# Shaping a minibinder against a Janibacter serine hydrolase

The target was a serine hydrolase from Janibacter, and the binder was a 63-residue miniprotein with two helices.

Target sequence: MARRLLAAGVGVLVALTTACTGSPARSDGATSPRTSSSTSTASTTAPTGRPATALARSLGRVIGAHPEAEIAVAWSPVGTKGAVRVVGDAQPLVAWSTIKVPLALAVVRAGHGQQMGPDIDRALTASDNEAAGRLWADLGGGHRAATAVEVQLERGRDRRTGVPPRVTVPGYSPFGQSTWRLTDQTRFTAALPCLAGSTSITQAMGRVADGQRWGLGGIDGARYKGGWGPTPGGYVVRQLGIVTGAKGATAVTLQVRAGNHQEGIAVADELVEALRSHRGDLPTGHCP

Starting binder: MSEFSEEEKKERARKQFIKQLRQVLEYYKENGGDPESPKKFEESLKMIVFNYIEQLATGNFFY

Predicted structure:
Amino acid sequence: MARRLLAAGVGVLVALTTACTGSPARSDGATSPRTSSSTSTASTTAPTGRPATALARSLGRVIGAHPEAEIAVAWSPVGTKGAVRVVGDAQPLVAWSTIKVPLALAVVRAGHGQQMGPDIDRALTASDNEAAGRLWADLGGGHRAATAVEVQLERGRDRRTGVPPRVTVPGYSPFGQSTWRLTDQTRFTAALPCLAGSTSITQAMGRVADGQRWGLGGIDGARYKGGWGPTPGGYVVRQLGIVTGAKGATAVTLQVRAGNHQEGIAVADELVEALRSHRGDLPTGHCP
Amino acid sequence: MSEFSEEEKKERARKQFIKQLRQVLEYYKENGGDPESPKKFEESLKMIVFNYIEQLATGNFFY
């Protein structure tokens, strides 16, 4: 039975699981990622005793309307010192193409921004995977590229995110499979316009391709980057971006895990409609 | 820079899918003795197939 399933499942592989297949035991779907943060706990209602903002209540209504989805939104004023506010379930999730932002910044910081300009532009505006692969290779690939990206994350107040130097999920890039906690992503995004080398990056984030303008693309003038892809637990869509107001700017991040891509972007659009309708509740900041 | 046409996006998405399939097959070919390889193969295959089918169903091709 098991041997036949292996042969049928792979077909291309003759290397049977050898005698070393001894321990199926821990195959328990114990891989449930139920650790950690009970998330969102502090985020739905302001802890100060003041009523939650209209924005926080509106986001809570969107989240409550989609009980099957895992949803979180976070924001912080642009700058290097602001606190991060979170609404929803901010379980750690795969970054997908949102990692292309610090990847592109690493290439600029290596002094290759002009040389790699076309690839930076395609990676950020169209989420072009071949262009992103060339950026990774430009940094030397492997541990060199992973370290270069991690340095940019640290410059953006993110000391926890590790970038895999090698493929961890066959068929997908190493860097796109980084686990990027929403709060760290928000800190990085808030700092991003303040980081040396970021101007061309944030400018490209204002020119997202027509078919990828879901979510934050519904806010005029937003500069953003999306990431999306399947996981065993559902289809993930994420965005990070900067929203400008009259008195400064706000970093906004979101993540949704839903049944498929279409459902994920529909939820993201609802979240962003709440953000747009209540953008006066967003804290704004400037670079020092 | 001009964006790719819709047909170019579709063709690039198809080529990326074939490339992903090849990468999964090569991984399992190289790692078939690993006790986790059948599970990893199944998960990877599901992910790339599901993602491509989603693109076909919506008409929104990624590249």
């Amino acid at each position: 039975m098991a041997r036949r399933l292996l042969a049928a499942g792979v077909g291309v592989l003759v290397a049977l699981t050898t005698a070393c297949t001894g321990s199926p035991a821990r195959s328990d779907g114990a891989t449930s990622p139920r650790t950690s943060s009970s998330t969102s706990t502090a985020s739905t209602t302001a802890p100060t005793g003041r009523p939650a903002t209209a924005l926080a209540r509106s986001l809570g209504r969107v989240i409550g309307a989609h009980p099957e989805a895992e949803i979180a939104v976070a924001w912080s004023p642009v700058g290097t010192k602001g606190a991060v506010r979170v609404v929803g379930d901010a379980q750690p999730l795969v970054a997908w193409s949102t990692i292309k932002v610090p990847l592109a910044l690493a290439v600029v910081r290596a002094g290759h921004g002009q040389q790699m300009g076309p690839d930076i532009d395609r990676a950020l505006t169209a989420s072009d995977n071949e262009a992103a692969g060339r950026l990774w290779a430009d940094l030397g690939g492997g541990h060199r590229a992973a370290t270069a990206v991690e340095v940019q994350l640290e410059r953006g107040r993110d000391r926890r995110t590790g970038v895999p130097p090698r493929v961890t999920v066959p068929g997908y890039s190493p860097f796109g499979q980084s686990t990027w906690r929403l709060t760290d992503q928000t800190r990085f995004t808030a700092a991003l316009p303040c980081l040396a080398g970021s101007t061309s990056i944030t400018q490209a984030m204002g020119r997202v391709a027509d078919g990828q303008r879901w979510g934050l693309g519904g806010i005029d003038g937003a500069r953003y980057k999306g990431g999306w892809g399947p996981t065993p637990g559902g289809y993930v869509v994420r965005q990070l971006g900067i929203v400008t107001g009259a008195k400064g700017a706000t970093a906004v991040t979101l993540q949704v895990r839903a049944g498929n891509h279409q459902e994920g972007i529909a939820v993201a659009d609802e979240l962003v409609e709440a953000l747009r309708s209540h953008r006066g509740d967003l804290p704004t900041g400037h670079c020092p | 820079m001009s964006e790719f046409s819709e047909e170019e996006k579709k063709e690039r998405a198809r080529k990326q899918f074939i490339k992903q399939l090849r990468q999964v097959l090569e991984y399992y070919k190289e790692n078939g003795g690993d006790p986790e390889s059948p599970k990893k193969f199944e998960e990877s295959l599901k992910m790339i197939v599901f993602n491509y089918i989603e693109q076909l169903a919506t008409g929104n091709f990624f590249y």

The site included a polar stretch around target Asp128, a loop from Val169 to Tyr172, and a ring-rich surface formed by Trp228, Pro230, Tyr235 and His261. Both binder helices met the loop, with the first also reaching the polar stretch and the second lying across the rings.

At each step, a script chose mutations to the current lead, the best design so far. The structures were modeled, so every effect on binding is a prediction rather than a measurement.

## The binder's N-terminus and helices

Step 1 changed phenylalanine 4 to glycine, arginine 12 to tryptophan and methionine 47 to isoleucine. Predicted binding was greatly reduced. Binder Arg12 had formed a salt bridge with target Asp128, while binder Met47 had nestled among target Val169, Tyr172 and Pro230. Losing the charge or introducing a branched side chain could have hurt, but the variant could not be placed reliably enough to tell.

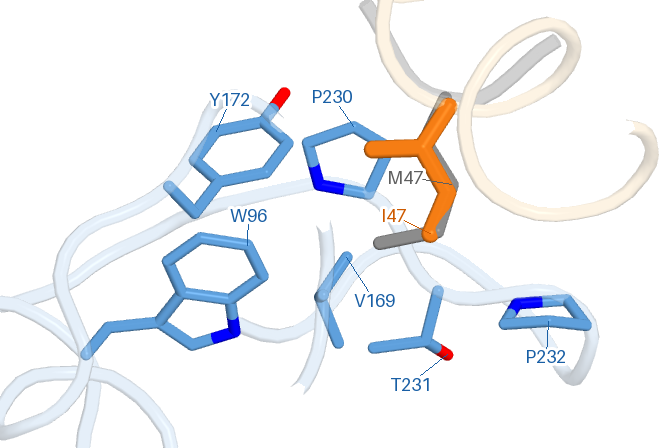
Methionine 47 to isoleucine near target Val169, Tyr172 and Pro230, with the old side chain gray, the new one orange and target residues blue. Dashes in these pictures mark polar contacts in a single prediction; only those that persist from model to model count as bonds in the text.

Step 2, serine 2 to valine and phenylalanine 4 to tyrosine, was predicted to boost binding. Neither original residue had engaged the target much. Now binder Val2 rested against target Arg122, and binder Tyr4, with its added hydroxyl, hydrogen-bonded to target Asp128. These gains plausibly outweighed a lost hydrogen bond from binder Glu3 to the backbone of target Asp210. The variant became the current lead.

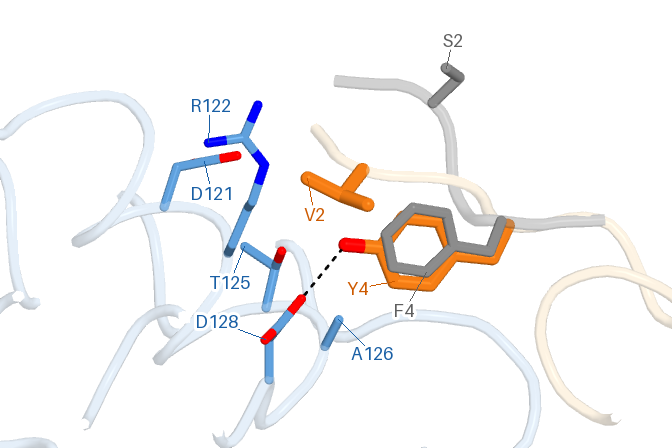
Serine 2 to valine and phenylalanine 4 to tyrosine, beside target Arg122 and Asp128.

Step 3 combined tyrosine 27 to arginine, leucine 45 to lysine and glutamate 54 to arginine, and was far inferior by the score. Binder Tyr27 had covered target Pro170, and binder Glu54 had hydrogen-bonded to the backbone of target His261 and Gln262. Arginine cannot accept hydrogen bonds as a carboxylate does, which was one possible cause, though no dependable bound model emerged.

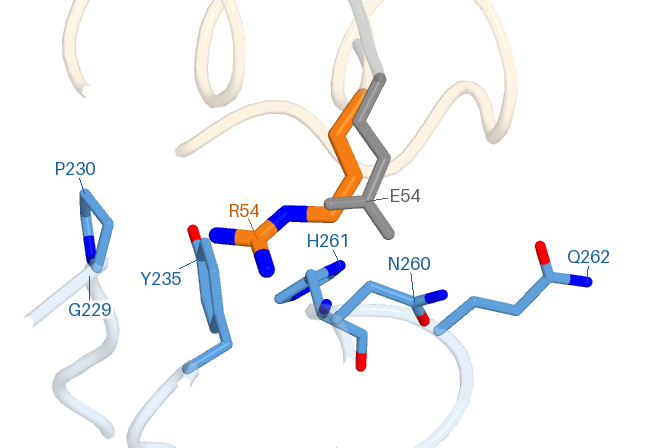
Glutamate 54 to arginine, overlaid on the earlier pose near target Asn260, His261 and Gln262.

In step 4, the mutations were tyrosine 4 to lysine, lysine 19 to arginine and isoleucine 53 to lysine. The predicted effect was strongly negative. The tyrosine that bonded to target Asp128 was gone, as was the lysine paired with target Glu130, although arginine kept that charge. Binder Ile53 had lacked a steady target partner and may have supported the fold. The variant's position was too uncertain to separate these possibilities.

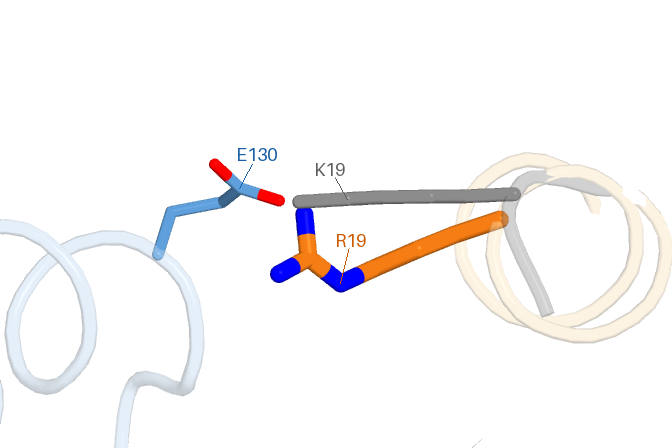
Lysine 19 to arginine, overlaid on the earlier pose beside target Glu130.

## The binder's tail and target Trp228

Step 5 changed valine 49 to isoleucine and tyrosine 63 to asparagine, and predicted binding was reduced. Binder Tyr63 had contacted target Ala126 and Asn129. In a shifted pose, binder Asn63 instead bonded to target Ser97 and the Trp228 backbone, while binder Ile49 reached target Leu13. However, binder Phe62 left target Trp228 and His261, perhaps costing more than was gained.

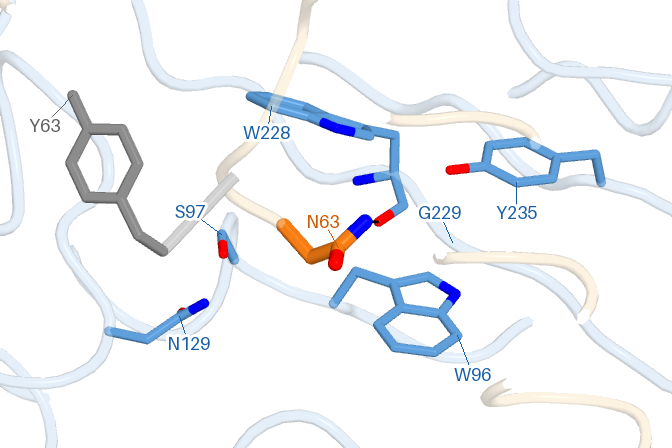
Tyrosine 63 to asparagine among target Ser97, Asn129 and Trp228.

Step 6 joined tyrosine 63 to asparagine with glycine 33 to aspartate and glutamate 43 to methionine. It was superior by the score and became the current lead. Binder Met43 found a nonpolar partner in target Pro232, where glutamate had made no lasting contact, while binder Asp33 stayed off the interface. Binder Asn63 kept a backbone hydrogen bond to target Asn129 and also bonded to target Trp228. Binder Phe62 again lost its ring packing but settled against target Gln212. The same tail mutation had thus accompanied opposite outcomes, suggesting that its companions mattered.

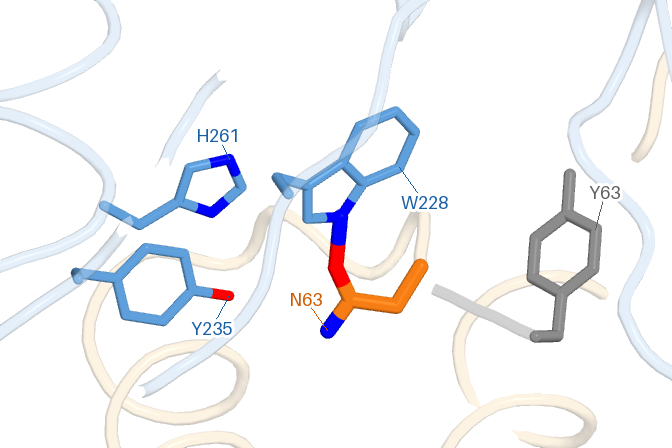
Tyrosine 63 to asparagine near target Trp228, Tyr235 and His261.

Step 7 introduced methionine 1 to phenylalanine, glutamine 16 to lysine and phenylalanine 62 to leucine, which together were predicted to diminish binding. Binder Phe1 gained packing against target Ala126 and Ala209, and position 62 traded target Gln212 for His261. But the binder moved, breaking its Arg12 salt bridge with target Asp128 and lifting its Phe50 off target Tyr235. Those distant losses may have outweighed the local gains.

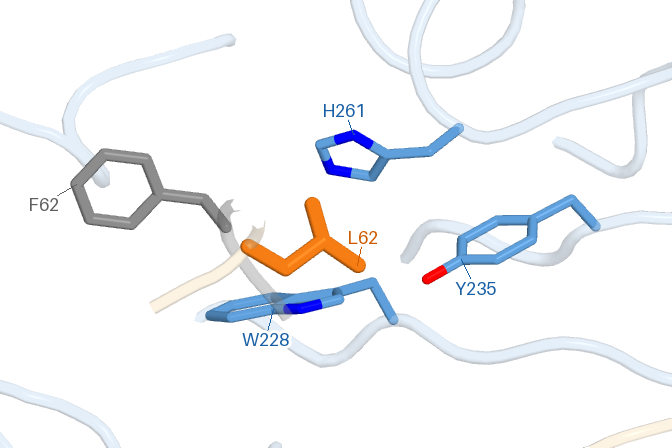
Phenylalanine 62 to leucine beside target Trp228, Tyr235 and His261.

## The target's Tyr172 loop and Pro230 surface

Step 8, glutamine 20 to aspartate and glutamate 54 to glycine, sharply reduced predicted binding. Binder Gln20 had bonded to the backbone of target Gly171, and binder Glu54 had leaned on target His261. Aspartate is shorter and lacks glutamine's hydrogen-bond donor, while glycine removes packing and tends to weaken helices. Either could have mattered, but modeling gave no trustworthy complex.

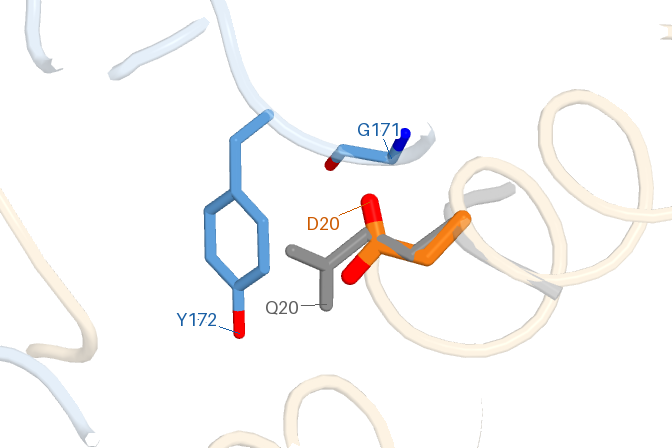
Glutamine 20 to aspartate, overlaid on the earlier pose near target Gly171 and Tyr172.

Step 9 changed methionine 47 to leucine and returned asparagine 63 to tyrosine, with a negative predicted effect. In a shifted pose, binder Leu47 retained target Tyr172 and Pro230 and added Thr231, but missed Trp96 and Val169. Binder Tyr63 lay against target Ala126, giving up the hydrogen bonds to Asn129 and Trp228. Either loss might have contributed.

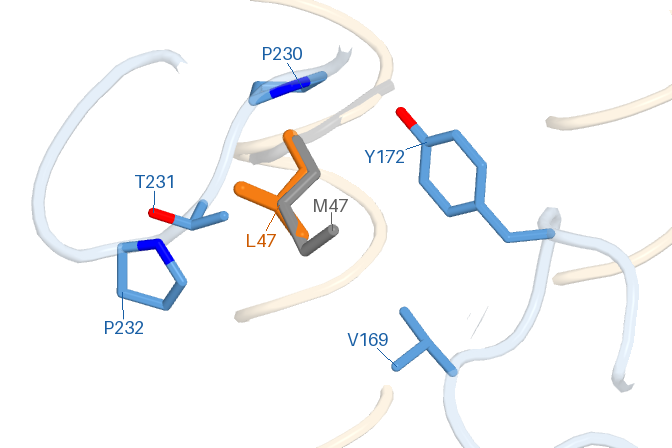
Methionine 47 to leucine near target Val169, Tyr172, Pro230 and Thr231.

Step 10 brought lysine 19 to tryptophan, phenylalanine 50 to tyrosine and glutamate 54 to aspartate. The result was far inferior by the score. Binder position 19 only grazed the target before and after. Binder Tyr50, however, lost phenylalanine's packing against target Tyr235 and Asn260, and binder Asp54 scarcely reached target His261. The added hydroxyl and shorter acid may have fitted this surface poorly.

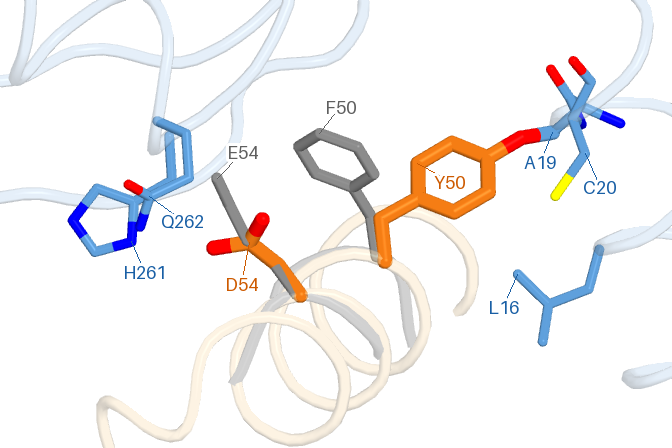
Phenylalanine 50 to tyrosine and glutamate 54 to aspartate, with target Leu16, Cys20, His261 and Gln262.

Step 11 changed arginine 22 to glutamine, phenylalanine 50 to threonine and asparagine 51 to glutamine. Predicted binding was improved, and all three entered the current lead. Binder position 22 remained outside the interface. The smaller binder Thr50 fitted against target Pro230 and Tyr235, while the longer binder Gln51 hydrogen-bonded to target Tyr172 instead of Tyr235. As the binder resettled, its Met47 backbone also bonded to target Tyr172 and its Glu54 met target Tyr235. Together, the mutations apparently seated the second helix better.

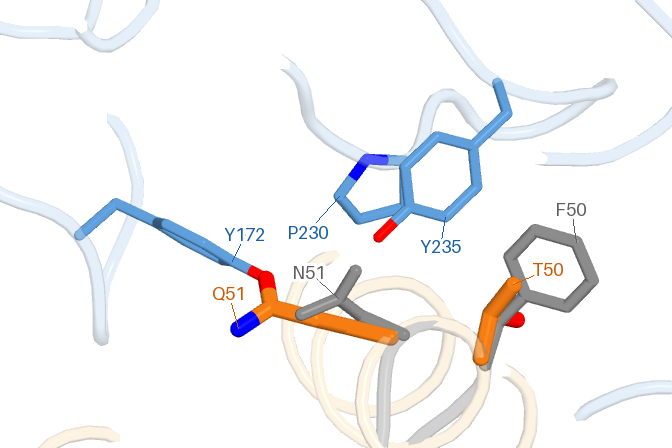
Phenylalanine 50 to threonine and asparagine 51 to glutamine, with target Tyr172, Pro230 and Tyr235.

In step 12, lysine 9 to leucine, tyrosine 27 to tryptophan and methionine 47 to leucine left predicted binding essentially unchanged. Binder position 9 had no steady partner either way, and binder Trp27 preserved an aromatic face against target Pro170. Binder Leu47 again exchanged target Trp96 and Val169 for Thr231, which seemed tolerable here. The current lead was retained.

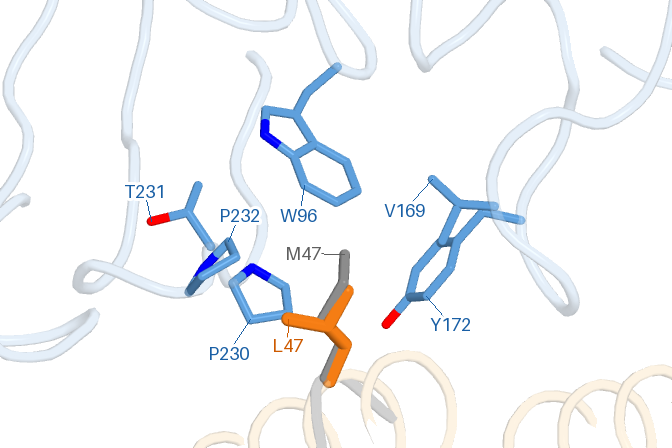
Methionine 47 to leucine among target Trp96, Val169, Tyr172 and Thr231.

Step 13 combined methionine 1 to glycine, lysine 46 to threonine and glutamine 51 to tyrosine, and was predicted to diminish binding greatly. The first two mutations removed contacts with target Arg207 and Cys20, respectively. Binder Tyr51 left target Tyr172 and Pro230 for Trp228, Tyr235 and His261. The binder also shifted, perhaps to accommodate that ring, and lost hydrogen bonds to target Asp128 and Asn129.

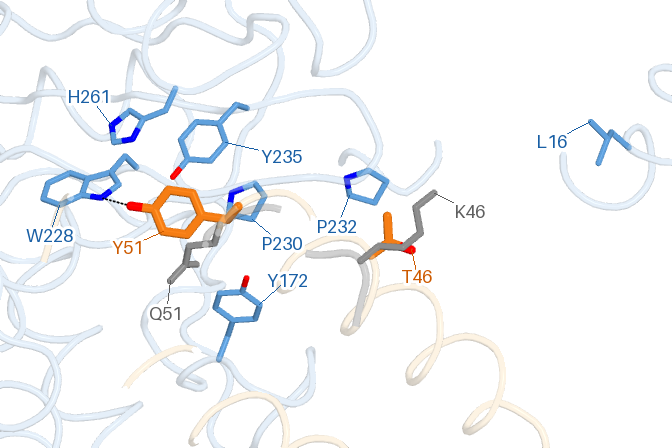
Glutamine 51 to tyrosine and lysine 46 to threonine, with target Leu16, Tyr172, Trp228 and Tyr235.

Step 14 paired methionine 47 to leucine with isoleucine 48 to threonine. The predicted effect was strongly negative. Binder Thr48 made a backbone hydrogen bond to target Tyr172 but lacked isoleucine's packing there. The pose changed, separating binder Thr50 from target Pro230 and Tyr235. Because binder Leu47 had made the same contacts in step 12, the smaller, more polar residue at 48 was the likelier cause, although it was never tested alone.

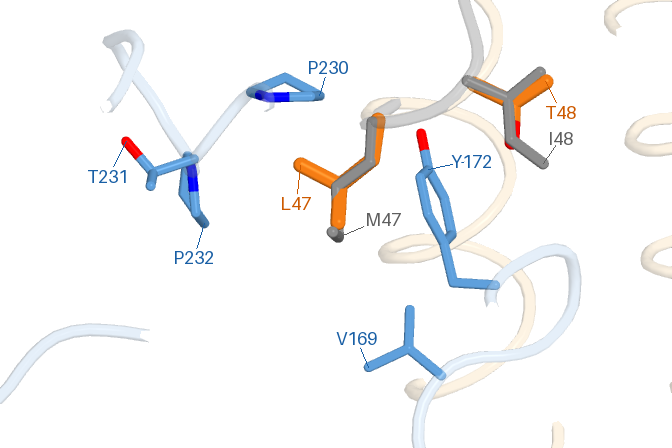
Methionine 47 to leucine and isoleucine 48 to threonine near target Val169, Tyr172 and Pro230.

## The whole interface

The best design came from step 11. It was far superior to the start by the score, and its interface was modeled with confidence. It carried Val2 and Tyr4 from step 2; Asp33, Met43 and Asn63 from step 6; and Gln22, Thr50 and Gln51 from step 11.

Final binder: MVEYSEEEKKERARKQFIKQLQQVLEYYKENGDDPESPKKFEMSLKMIVTQYIEQLATGNFFN

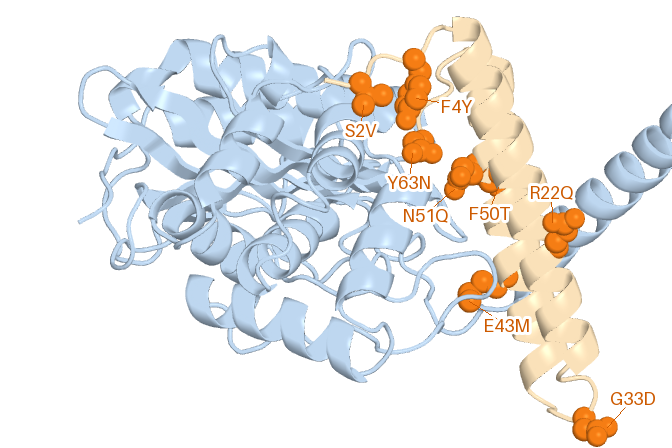
The final complex, with the target pale blue, the binder pale orange and side chains that differ from the start as orange spheres.

Because mutations came in groups, the preferences at single positions remained inferences. At the center, the predictions favored nonpolar binder side chains: Met43 on target Pro232, Met47 among target Trp96, Val169, Tyr172 and Pro230, Ile48 on target Tyr172, and an aromatic residue at 27 over target Pro170. Beside these, they favored a compact threonine at 50, a glutamine at 51 bonding to target Tyr172, and a glutamate at 54 long enough to reach target His261. Around the edge, they favored polar links from binder Tyr4 and Arg12 to target Asp128, from binder Gln20 to target Gly171, and from the binder's tail backbone to target Asn129.

The predictions disfavored combinations that removed the partners of target Asp128, shortened or charge-reversed binder Glu54, put tyrosine at binder position 50 or 51, or made binder position 48 smaller and more polar.